# Designing an antibody Fv against a bacterial TUDOR domain

A proline sits on a strand of the target, a small nonpolar ring in a site rich in charged side chains. The target is a bacterial hypervirulence associated protein TUDOR domain-containing protein, and the binder is an antibody Fv.

Target sequence: MTDKFRPGDPVEWNSHGGIAKGKVKKKLTSRTRIKGHQVAASPDNPEYLVETASGAQAAHKPSALRKAGQEDKA

Starting design: VH: EVQLVQSGAEVKKPGASVKVSCKASGYTFTTPNYHWVRQAPGQGLEWIGYIFPRYGAITYARKFQGRVTMTADTSTSTVYMELSSLRSEDTAVYYCARGALSRGYAFDYWGQGTLVTVSS VL: DVQVTQSPSSLSASVGDRVTITCRSSQSNDDDDWQNLISWYLHKPGKAPQLLIYENSNRASGVPDRFSGSGSGTDFTLTISSLQPEDFATYYCQQTWDDTYTFGQGTKVEIK

The predicted pose of the binder on its target:
Amino acid sequence: MTDKFRPGDPVEWNSHGGIAKGKVKKKLTSRTRIKGHQVAASPDNPEYLVETASGAQAAHKPSALRKAGQEDKA
Amino acid sequence: EVQLVQSGAEVKKPGASVKVSCKASGYTFTTPNYHWVRQAPGQGLEWIGYIFPRYGAITYARKFQGRVTMTADTSTSTVYMELSSLRSEDTAVYYCARGALSRGYAFDYWGQGTLVTVSS
Amino acid sequence: DVQVTQSPSSLSASVGDRVTITCRSSQSNDDDDWQNLISWYLHKPGKAPQLLIYENSNRASGVPDRFSGSGSGTDFTLTISSLQPEDFATYYCQQTWDDTYTFGQGTKVEIK
């Protein structure tokens, strides 16, 4: 079972020295460049653009991301 | 009860700045994100941006990039929006709203609105 | 940035009428979850906006079942099956792409 991600979802991923945190910005389904790096996304192999609090951006496969936010109970 | 209570009306001259506050109560302040929306006289609703206090995440609408600053104070459960270099067309009612995670960040609760008038 | 256009801009209707408001975006996403990130709001003068529909078709808490949302791709619809006196207001759709939010220009529903 794979969680679906939405724009603005809080997420975590493994990075050098620990766990990085940020939010989902965009779903990538075509080849693109993120911060000078090529991202080979496709409709069959999508990736997500994520952004940290400092504004740093990266692309990650869905399997590399975990939802970090708490469900509100309103 | 979930509430968002905004600061009172402001009258400003062109070129000045305004800072509107929005105090949250009745829930865990850091769980949702917070949006600012305005409505100028005779116009529709216009999204300005949001802040997600728990993560320090901010997104501004392109039109407001460079003139708007959003901040949060967790100790007082308050979010702020500051708009600088005011012009007459910035005259509007400014609303804060919370974006509920369980509702896809739809704006399920809104503040009462703050009238900002910019006149010479 | 996604552009969002509502139609009509205004309409006149009587109590009991069926009302349909359309919202069209300039961009479509192949992911069904992201195509459905549209919300509908009701706004009356002097009051804060009120959430009616989230994620295309879900009614917010306390919203009567005469309100329904539907659509896919770039075209979305709010339907009021039997207009009530309290429903005379301006209605806004809102769509989310790329972590930004865009309101339609609004549809004013007036008493005929």
């Amino acid at each position: 079972m794979t969680d679906k991600f939405r724009p603005g979802d809080p997420v975590e991923w493994n990075s050098h020295g620990g766990i990085a945190k940020g939010k989902v910005k965009k779903k990538l389904t075509s080849r693109t460049r993120i911060k000078g790096h090529q991202v080979a996304a496709s409709p069959d192999n999508p990736e997500y653009l994520v952004e940290t609090a400092s504004g740093a951006q990266a692309a990650h496969k869905p399997s590399a991301l975990r939802k970090a936010g708490q469900e509100d109970k309103a | 009860e979930v509430q968002l209570v905004q600061s009172g009306a402001e009258v400003k001259k062109p070129g000045a700045s305004v800072k509107v506050s929005c105090k949250a109560s009745g829930y865990t302040f850091t769980t949702p994100n917070y949006h600012w929306v305005r409505q100028a006289p005779g116009q529709g609703l216009e999204w300005i941006g949001y802040i997600f206090p728990r993560y320090g995440a901010i997104t501004y609408a392109r039109k407001f990039q460079g003139r708007v600053t959003m901040t949060a104070d967790t100790s007082t459960s308050t979010v702020y929006m500051e708009l600088s270099s005011l012009r007459s067309e910035d005259t509007a009612v400014y609303y804060c709203a919370r974006g509920a995670l369980s509702r896809g960040y739809a704006f399920d609760y809104w503040g009462q609105g703050t009238l900002v008038t910019v006149s010479s | 940035d996604v552009q969002v256009t509502q139609s009509p801009s205004s309409l006149s209707a009587s109590v009991g009428d069926r009302v349909t408001i359309t919202c069209r975006s300039s961009q479509s996403n192949d992911d069904d979850d992201w195509q459905n990130l549209i919300s509908w709001y009701l706004h009356k003068p002097g009051k804060a906006p009120q959430l009616l529909i989230y994620e295309n078709s879900n009614r917010a808490s306390g919203v009567p079942d005469r309100f329904s949302g539907s659509g896919s791709g770039t075209d979305f619809t709010l339907t009021i099956s039997s207009l009530q006196p309290e429903d005379f207001a301006t209605y806004y759709c809102q769509q989310t792409w790329d972590d930004t939010y865009t309101f339609g220009q609004g549809t004013k529903v007036e008493i005929k």

That proline is Pro10. Binder residues are marked heavy or light, while unmarked residues belong to the target. Numbering runs sequentially along each chain and follows no antibody scheme. All structures and binding outcomes here are computed, and none is measured.

## Candidate 1: heavy A100S

Problem: Heavy Ala100, in CDR-H3, grazes Asp72. Does serine improve predicted binding?

Solution: No, the prediction is a regression from the starting design. The candidate has no reliable pose, and so faint an original contact does not explain the loss.

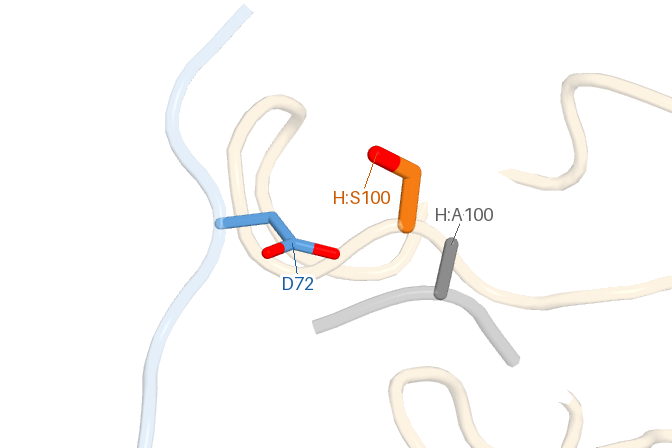
Heavy A100S is shown near Asp72, with the old side chain gray, the new one orange and the target blue. The close-ups each come from a single predicted structure, whose polar contacts are dashed; the text follows the consensus of the predictions, so the two can differ.

## Candidate 2: heavy F52V and Y55D

Problem: In CDR-H2, heavy Phe52 rests on Pro10. Heavy Tyr55 touches Pro10 and Ala68 and hydrogen-bonds to the backbone of Ala68 and Gly69. Do valine and aspartate, respectively, make a better predicted binder?

Solution: Yes, this is the better binder in the model and becomes the best design so far. Heavy Val52 meets Pro10 and Lys23, while heavy Asp55 only skims the target. Heavy Thr31 and heavy Asn33 gain hydrogen bonds to the backbone of Gln70 and Gly8, respectively, and heavy Ile58 loses its bond to Lys23. The binder may sit a little differently, but this comparison cannot credit either substitution alone.

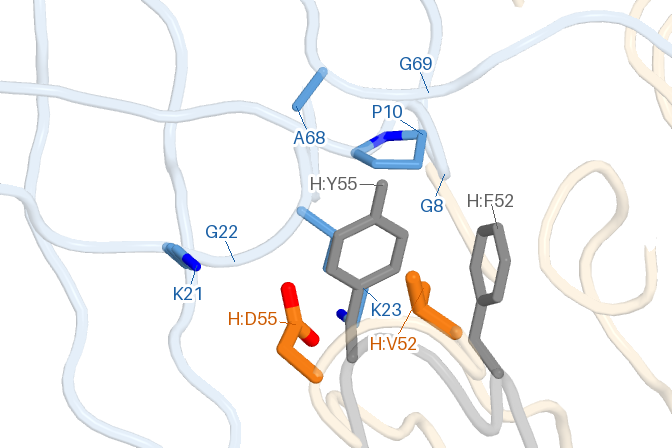
Heavy F52V and Y55D are shown with Pro10, Lys21, Lys23, Ala68 and Gly69.

## Candidate 3: heavy A57G

Problem: Heavy Ala57, in CDR-H2, lies against Lys23. Does glycine favour or disfavour modelled binding?

Solution: It strongly disfavours modelled binding, and no dependable pose emerges. Glycine removes the methyl group and frees the backbone, so lost packing and a looser loop are both plausible causes.

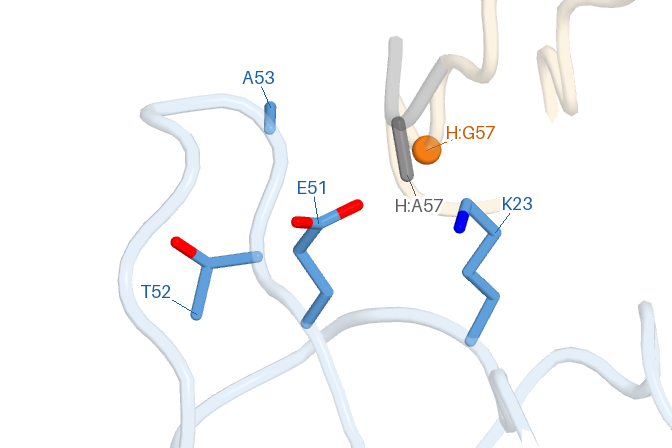
Heavy A57G is laid onto the earlier pose beside Lys23, Glu51, Thr52 and Ala53.

## Candidate 4: light Q35Y

Problem: Light Gln35, in CDR-L1, just brushes Pro7. Does tyrosine reduce the predicted hold on the target?

Solution: Yes, the predicted hold is greatly reduced, and the binder's placement becomes uncertain. The ring may disturb the loop, although the contacts do not establish a cause.

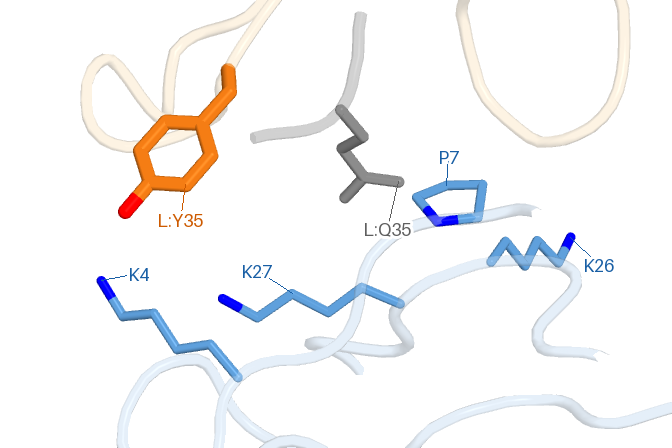
Light Q35Y is overlaid on the earlier pose with Lys4, Pro7, Lys26 and Lys27.

## Candidate 5: heavy T31S and light Q35E

Problem: Heavy Thr31, in CDR-H1, lies along Gln70, Glu71 and Asp72 and bonds to the Gln70 backbone. Light Gln35 grazes Pro7. Do serine and glutamate improve computed binding?

Solution: No, a large regression is computed, without a settled pose. Serine keeps the hydroxyl but drops a methyl group, and glutamate adds charge to an already acidic loop. Either could be responsible.

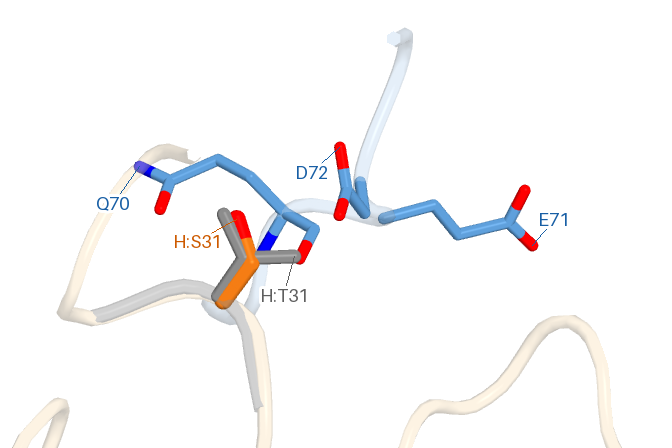
Heavy T31S is placed on the earlier pose beside Gln70, Glu71 and Asp72.

## Candidate 6: heavy Y50G, heavy Y105R and light E55R

Problem: Heavy Tyr50 (CDR-H2) touches Gly8 and Lys23, and heavy Tyr105 (CDR-H3) touches Gly8 and hydrogen-bonds to Asp9. Light Glu55 (CDR-L2) forms a salt bridge with Arg6. Do glycine at the first position and arginine at the others make a better predicted binder?

Solution: No, it is predicted to be a far poorer binder, with no trustworthy pose. Losing the aromatic rings and putting a positive charge near Arg6 could each hurt, but their effects cannot be separated.

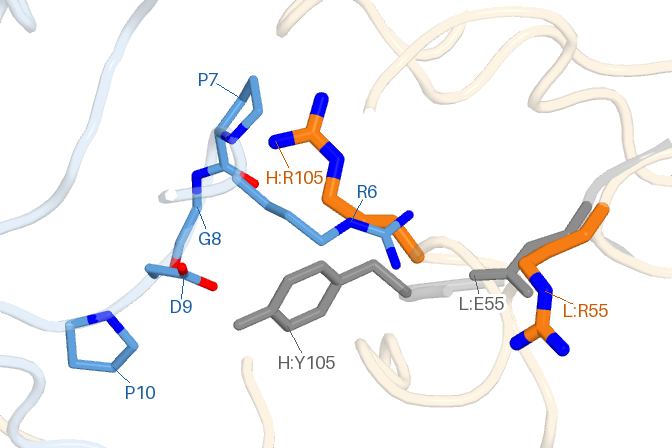
Heavy Y105R and light E55R are laid onto the earlier pose along Arg6 through Pro10.

## Candidate 7: heavy Y50D, heavy Y105R and light D99Y

Problem: Heavy Tyr50 meets Gly8 and Lys23, heavy Tyr105 meets Gly8 and Asp9, and light Asp99 (CDR-L3) forms salt bridges with Lys23 and Lys25. Do aspartate, arginine and tyrosine, in that order, favour or disfavour predicted binding?

Solution: They strongly disfavour it, and the model cannot place the binder reliably. Removing the acid that pairs with the lysines may contribute, as may replacing either tyrosine.

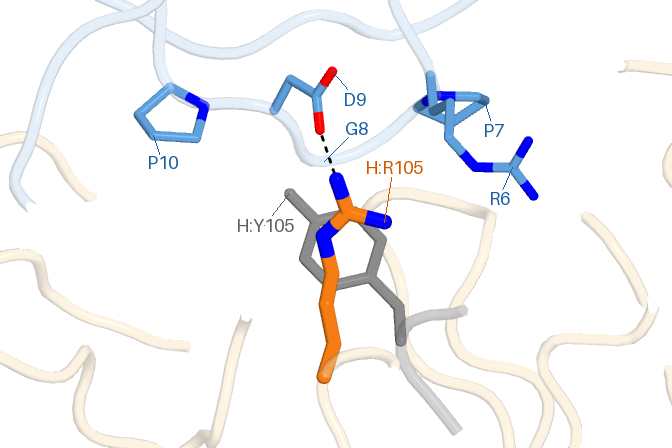
Heavy Y105R is shown with Arg6, Pro7, Gly8, Asp9 and Pro10.

## Candidate 8: heavy T31Y, light Q35V and light D98E

Problem: Heavy Thr31 lies along Gln70 to Asp72, light Gln35 brushes Pro7, and light Asp98 (CDR-L3) rests against Lys26. Do tyrosine, valine and glutamate reduce the modelled hold?

Solution: Yes, the modelled hold falls sharply, leaving no clear pose. Tyrosine might crowd the stretch that threonine fits against, but no substitution is isolated here.

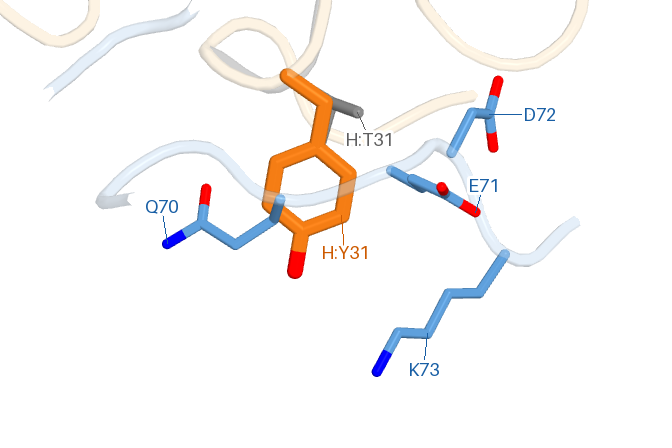
Heavy T31Y is overlaid on the earlier pose with Gln70, Glu71, Asp72 and Lys73.

## Candidate 9: heavy T31S and light D98N

Problem: Heavy Thr31 contacts Gln70 to Asp72, and light Asp98 touches Lys26. Do serine and asparagine improve predicted binding?

Solution: No, the prediction is a large regression with an unresolved pose. Heavy T31S also appears in candidate 5, which casts suspicion on the lost methyl group, but each time another substitution accompanies it.

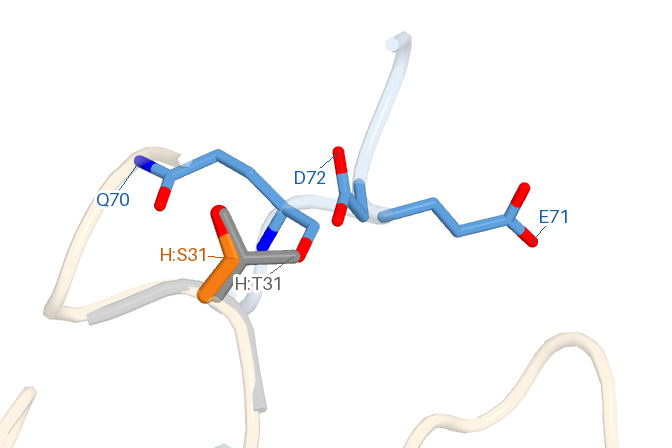
Heavy T31S is superimposed on the earlier pose near Gln70, Glu71 and Asp72.

## Candidate 10: heavy D55Y

Problem: Heavy Asp55 only skims Lys21, Gly22 and Ala53. Is the tyrosine version a better predicted binder than the best design so far?

Solution: Yes, it is far better in the model and is carried forward. Heavy Tyr55 spreads over Pro10, Val11, Glu12, Lys21, Gly22 and Ala68 and hydrogen-bonds to Glu12, although heavy Thr31 loses its bond to Gln70. The ring probably covers surface that aspartate cannot reach, while its hydroxyl suits the target's acid.

This design differs from the start only by heavy F52V, which suggests that valine supplies the gain in candidate 2.

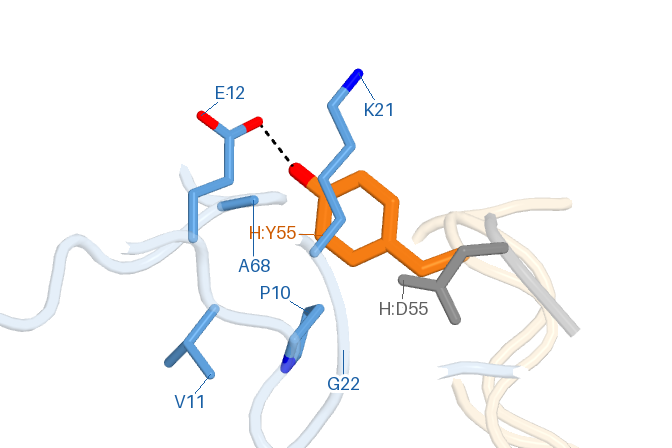
Heavy D55Y is shown with Pro10, Val11, Glu12, Lys21, Gly22 and Ala68.

## Candidate 11: heavy A100S

Problem: Heavy Ala100 now has no persistent target contact. Does serine favour or disfavour computed binding in this setting?

Solution: It disfavours computed binding. Serine makes no lasting contact either, while heavy Tyr50 gains a hydrogen bond to Lys23 and heavy Thr59 loses its bond to Lys25. An indirect effect on loop shape is possible, but the contacts leave the cause open.

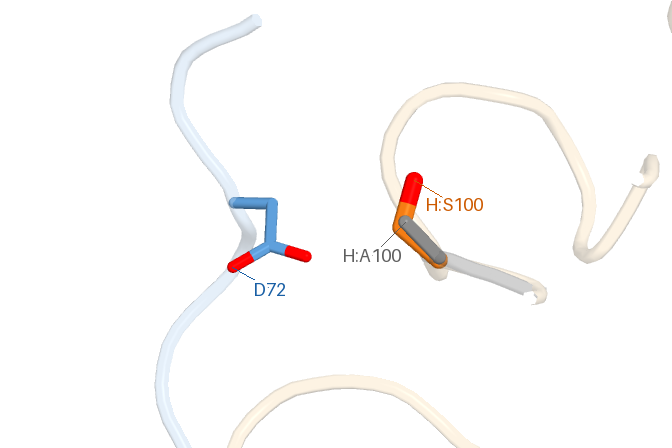
Heavy A100S is shown with Asp72.

## Candidate 12: heavy N33F, V52F and A57L

Problem: Heavy Asn33 (CDR-H1) bonds to the Gly8 backbone, heavy Val52 touches Pro10 and Lys23, and heavy Ala57 touches Gly22 and Lys23. Do two phenylalanines and a leucine reduce the predicted hold?

Solution: No, the predicted hold becomes firmer, and all three substitutions are kept. Heavy Phe33, heavy Phe52 and heavy Leu57 gather around Pro10, with the leucine also reaching Gly22, Lys23 and Ala53. Heavy Arg54 gains a hydrogen bond to the Gly69 backbone and light Thr96 gains one to Arg6, while heavy Tyr50 loses its packing. Burying the proline in nonpolar side chains probably helps, though the credit belongs to the set.

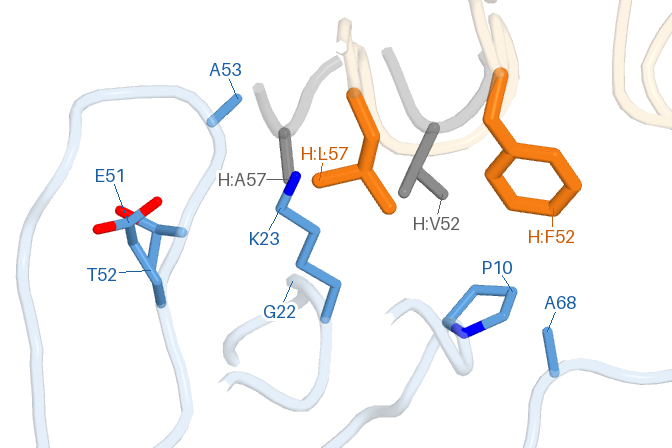
Heavy A57L and V52F are shown with Pro10, Gly22, Lys23, Ala53 and Ala68.

## Candidate 13: heavy Y55L

Problem: Heavy Tyr55 covers Pro10, Val11, Glu12, Lys21 and Ala68 and hydrogen-bonds to Glu12. Does leucine improve modelled binding?

Solution: No, the model gives a regression. Leucine retains Pro10, Lys21 and Ala68 but loses Val11 and Glu12, and the bond from heavy Arg54 to Gly69 disappears. Nonpolar bulk alone apparently cannot replace tyrosine's reach and hydroxyl.

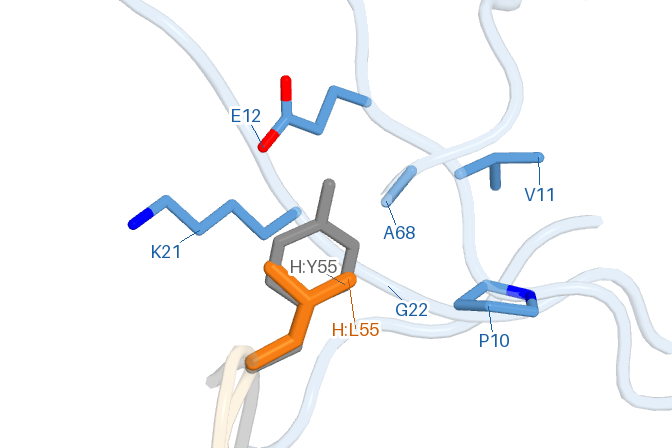
Heavy Y55L is shown among Pro10, Val11, Glu12, Lys21 and Ala68.

## Candidate 14: heavy L57Y and light T96E

Problem: Heavy Leu57 sits against Pro10, Gly22, Lys23 and Ala53. Light Thr96 (CDR-L3) hydrogen-bonds to Arg6 through backbone and side chain. Do tyrosine and glutamate make a better predicted binder?

Solution: No, it is predicted to be far poorer, and no convincing pose forms. Tyrosine may be too large for leucine's space, or glutamate may fit badly despite a charge that complements Arg6.

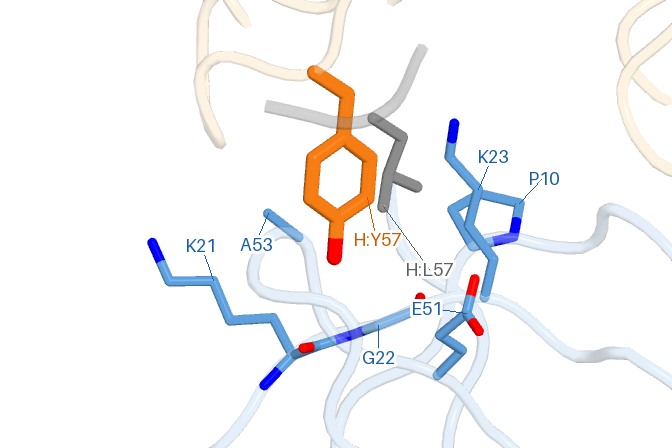
Heavy L57Y is laid onto the earlier pose near Pro10, Gly22, Lys23 and Ala53.

## Candidate 15: light D99R

Problem: Light Asp99 lies against Pro7 and Gly8 and forms a salt bridge with Lys23. Does arginine favour or disfavour predicted binding?

Solution: It strongly disfavours predicted binding. Arginine finds no stable contact, and Arg6 loses its packing with heavy Tyr105 and its side-chain bond from light Thr96. The likely cause is charge reversal, which replaces attraction to Lys23 with repulsion.

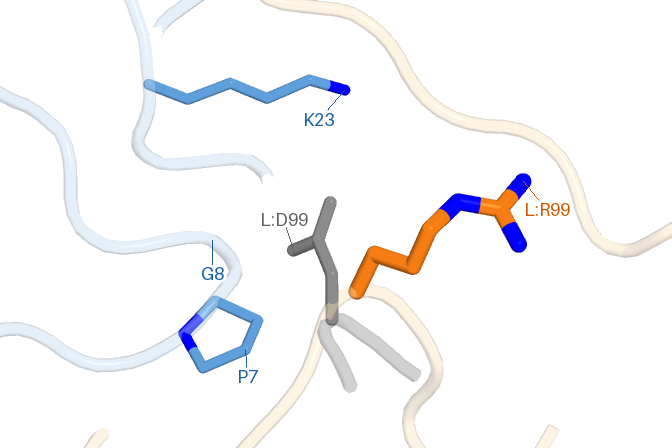
Light D99R is shown with Pro7, Gly8 and Lys23.

## Candidate 16: heavy Y105D and light D99M

Problem: Heavy Tyr105 leans on Arg6 and bonds to Asp9, while light Asp99 touches Pro7 and Gly8 and pairs with Lys23. Do aspartate and methionine reduce the computed hold?

Solution: Yes, the computed hold is much reduced. Heavy Asp105 makes no lasting contact, perhaps because Asp9 repels it. Light Met99 touches Pro7, Gly8, Lys23 and Lys25 but cannot form a salt bridge. Either loss could drive the result.

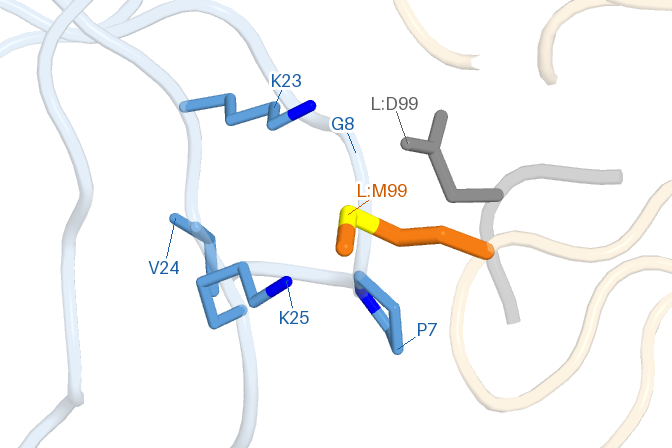
Light D99M is shown with Pro7, Gly8, Lys23, Val24 and Lys25.

## Candidate 17: heavy T28Y

Problem: Heavy Thr28, in CDR-H1, has no sustained contact with the target. Does tyrosine improve predicted binding?

Solution: No, predicted binding is about the same, and the substitution is not kept. Tyrosine also stays unengaged, probably because this position lies outside the interface. Elsewhere, Lys4 trades a salt bridge with light Asp33 for a bond to the backbone of light Asp32.

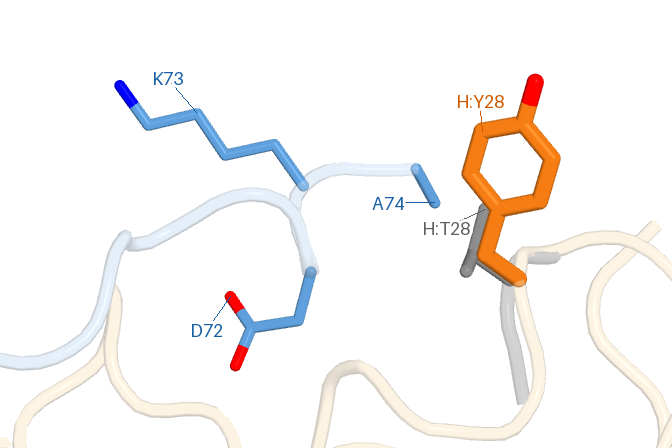
Heavy T28Y is shown with Asp72, Lys73 and Ala74.

## Candidate 18: light D98M

Problem: Light Asp98 now only brushes Pro7. Is the methionine version a better predicted binder?

Solution: No, the two are roughly on par in the model, so aspartate stays. Methionine settles against Pro7 as light Asp99 loses that contact. Heavy Tyr105 shifts from Arg6 to Pro10, and Arg6 swaps a bond with light Thr96 for one with the light Gln35 backbone. The gains and losses appear to cancel.

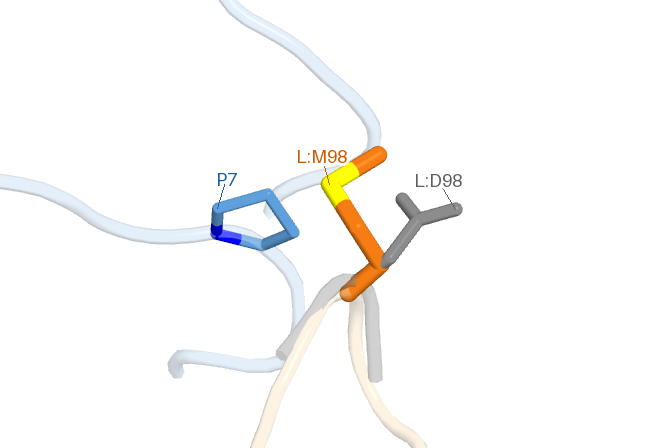
Light D98M is shown beside Pro7.

## The best design overall

Candidate 12 ranks highest, with a confidently modelled interface and far better predicted binding than the start. Heavy positions 52 and 55 end with their starting residues, so the net substitutions are heavy N33F and heavy A57L.

Final design: VH: EVQLVQSGAEVKKPGASVKVSCKASGYTFTTPFYHWVRQAPGQGLEWIGYIFPRYGLITYARKFQGRVTMTADTSTSTVYMELSSLRSEDTAVYYCARGALSRGYAFDYWGQGTLVTVSS VL: DVQVTQSPSSLSASVGDRVTITCRSSQSNDDDDWQNLISWYLHKPGKAPQLLIYENSNRASGVPDRFSGSGSGTDFTLTISSLQPEDFATYYCQQTWDDTYTFGQGTKVEIK

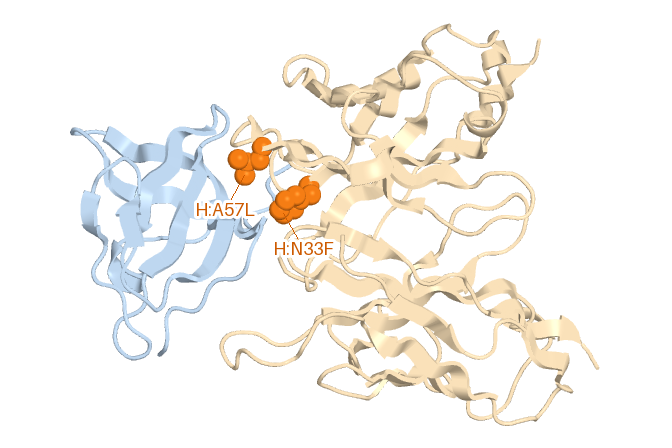
The whole final complex has the target in pale blue, the binder in pale orange and the side chains that differ from the start as orange spheres.

## What this target wants

The predictions favour a nonpolar cluster around Pro10, supplied together by heavy Phe33, heavy Phe52 and heavy Leu57. The choice at heavy 52 may depend on its neighbours, since valine is preferred in the starting background. At heavy 55, tyrosine outranks both aspartate and leucine, probably because it covers Pro10 while bonding to Glu12.

Around that cluster, the predictions favour complementary polar groups. The clearest case is an acid at light 99 facing Lys23. The best design also pairs heavy Tyr105 with Asp9, light Thr96 with Arg6 and light Asp33 with Lys4, although none of these is tested alone.

The predictions argue against arginine at light 99, glycine at heavy 57, serine at heavy 100 and tyrosine at light 35. Every combination that replaces heavy Thr31, heavy Tyr50 or heavy Tyr105 also fares badly. Tyrosine at heavy 28 and methionine at light 98 are tolerated without gain, but heavy 100 and light 35 show that a residue with little target contact is not always free to change.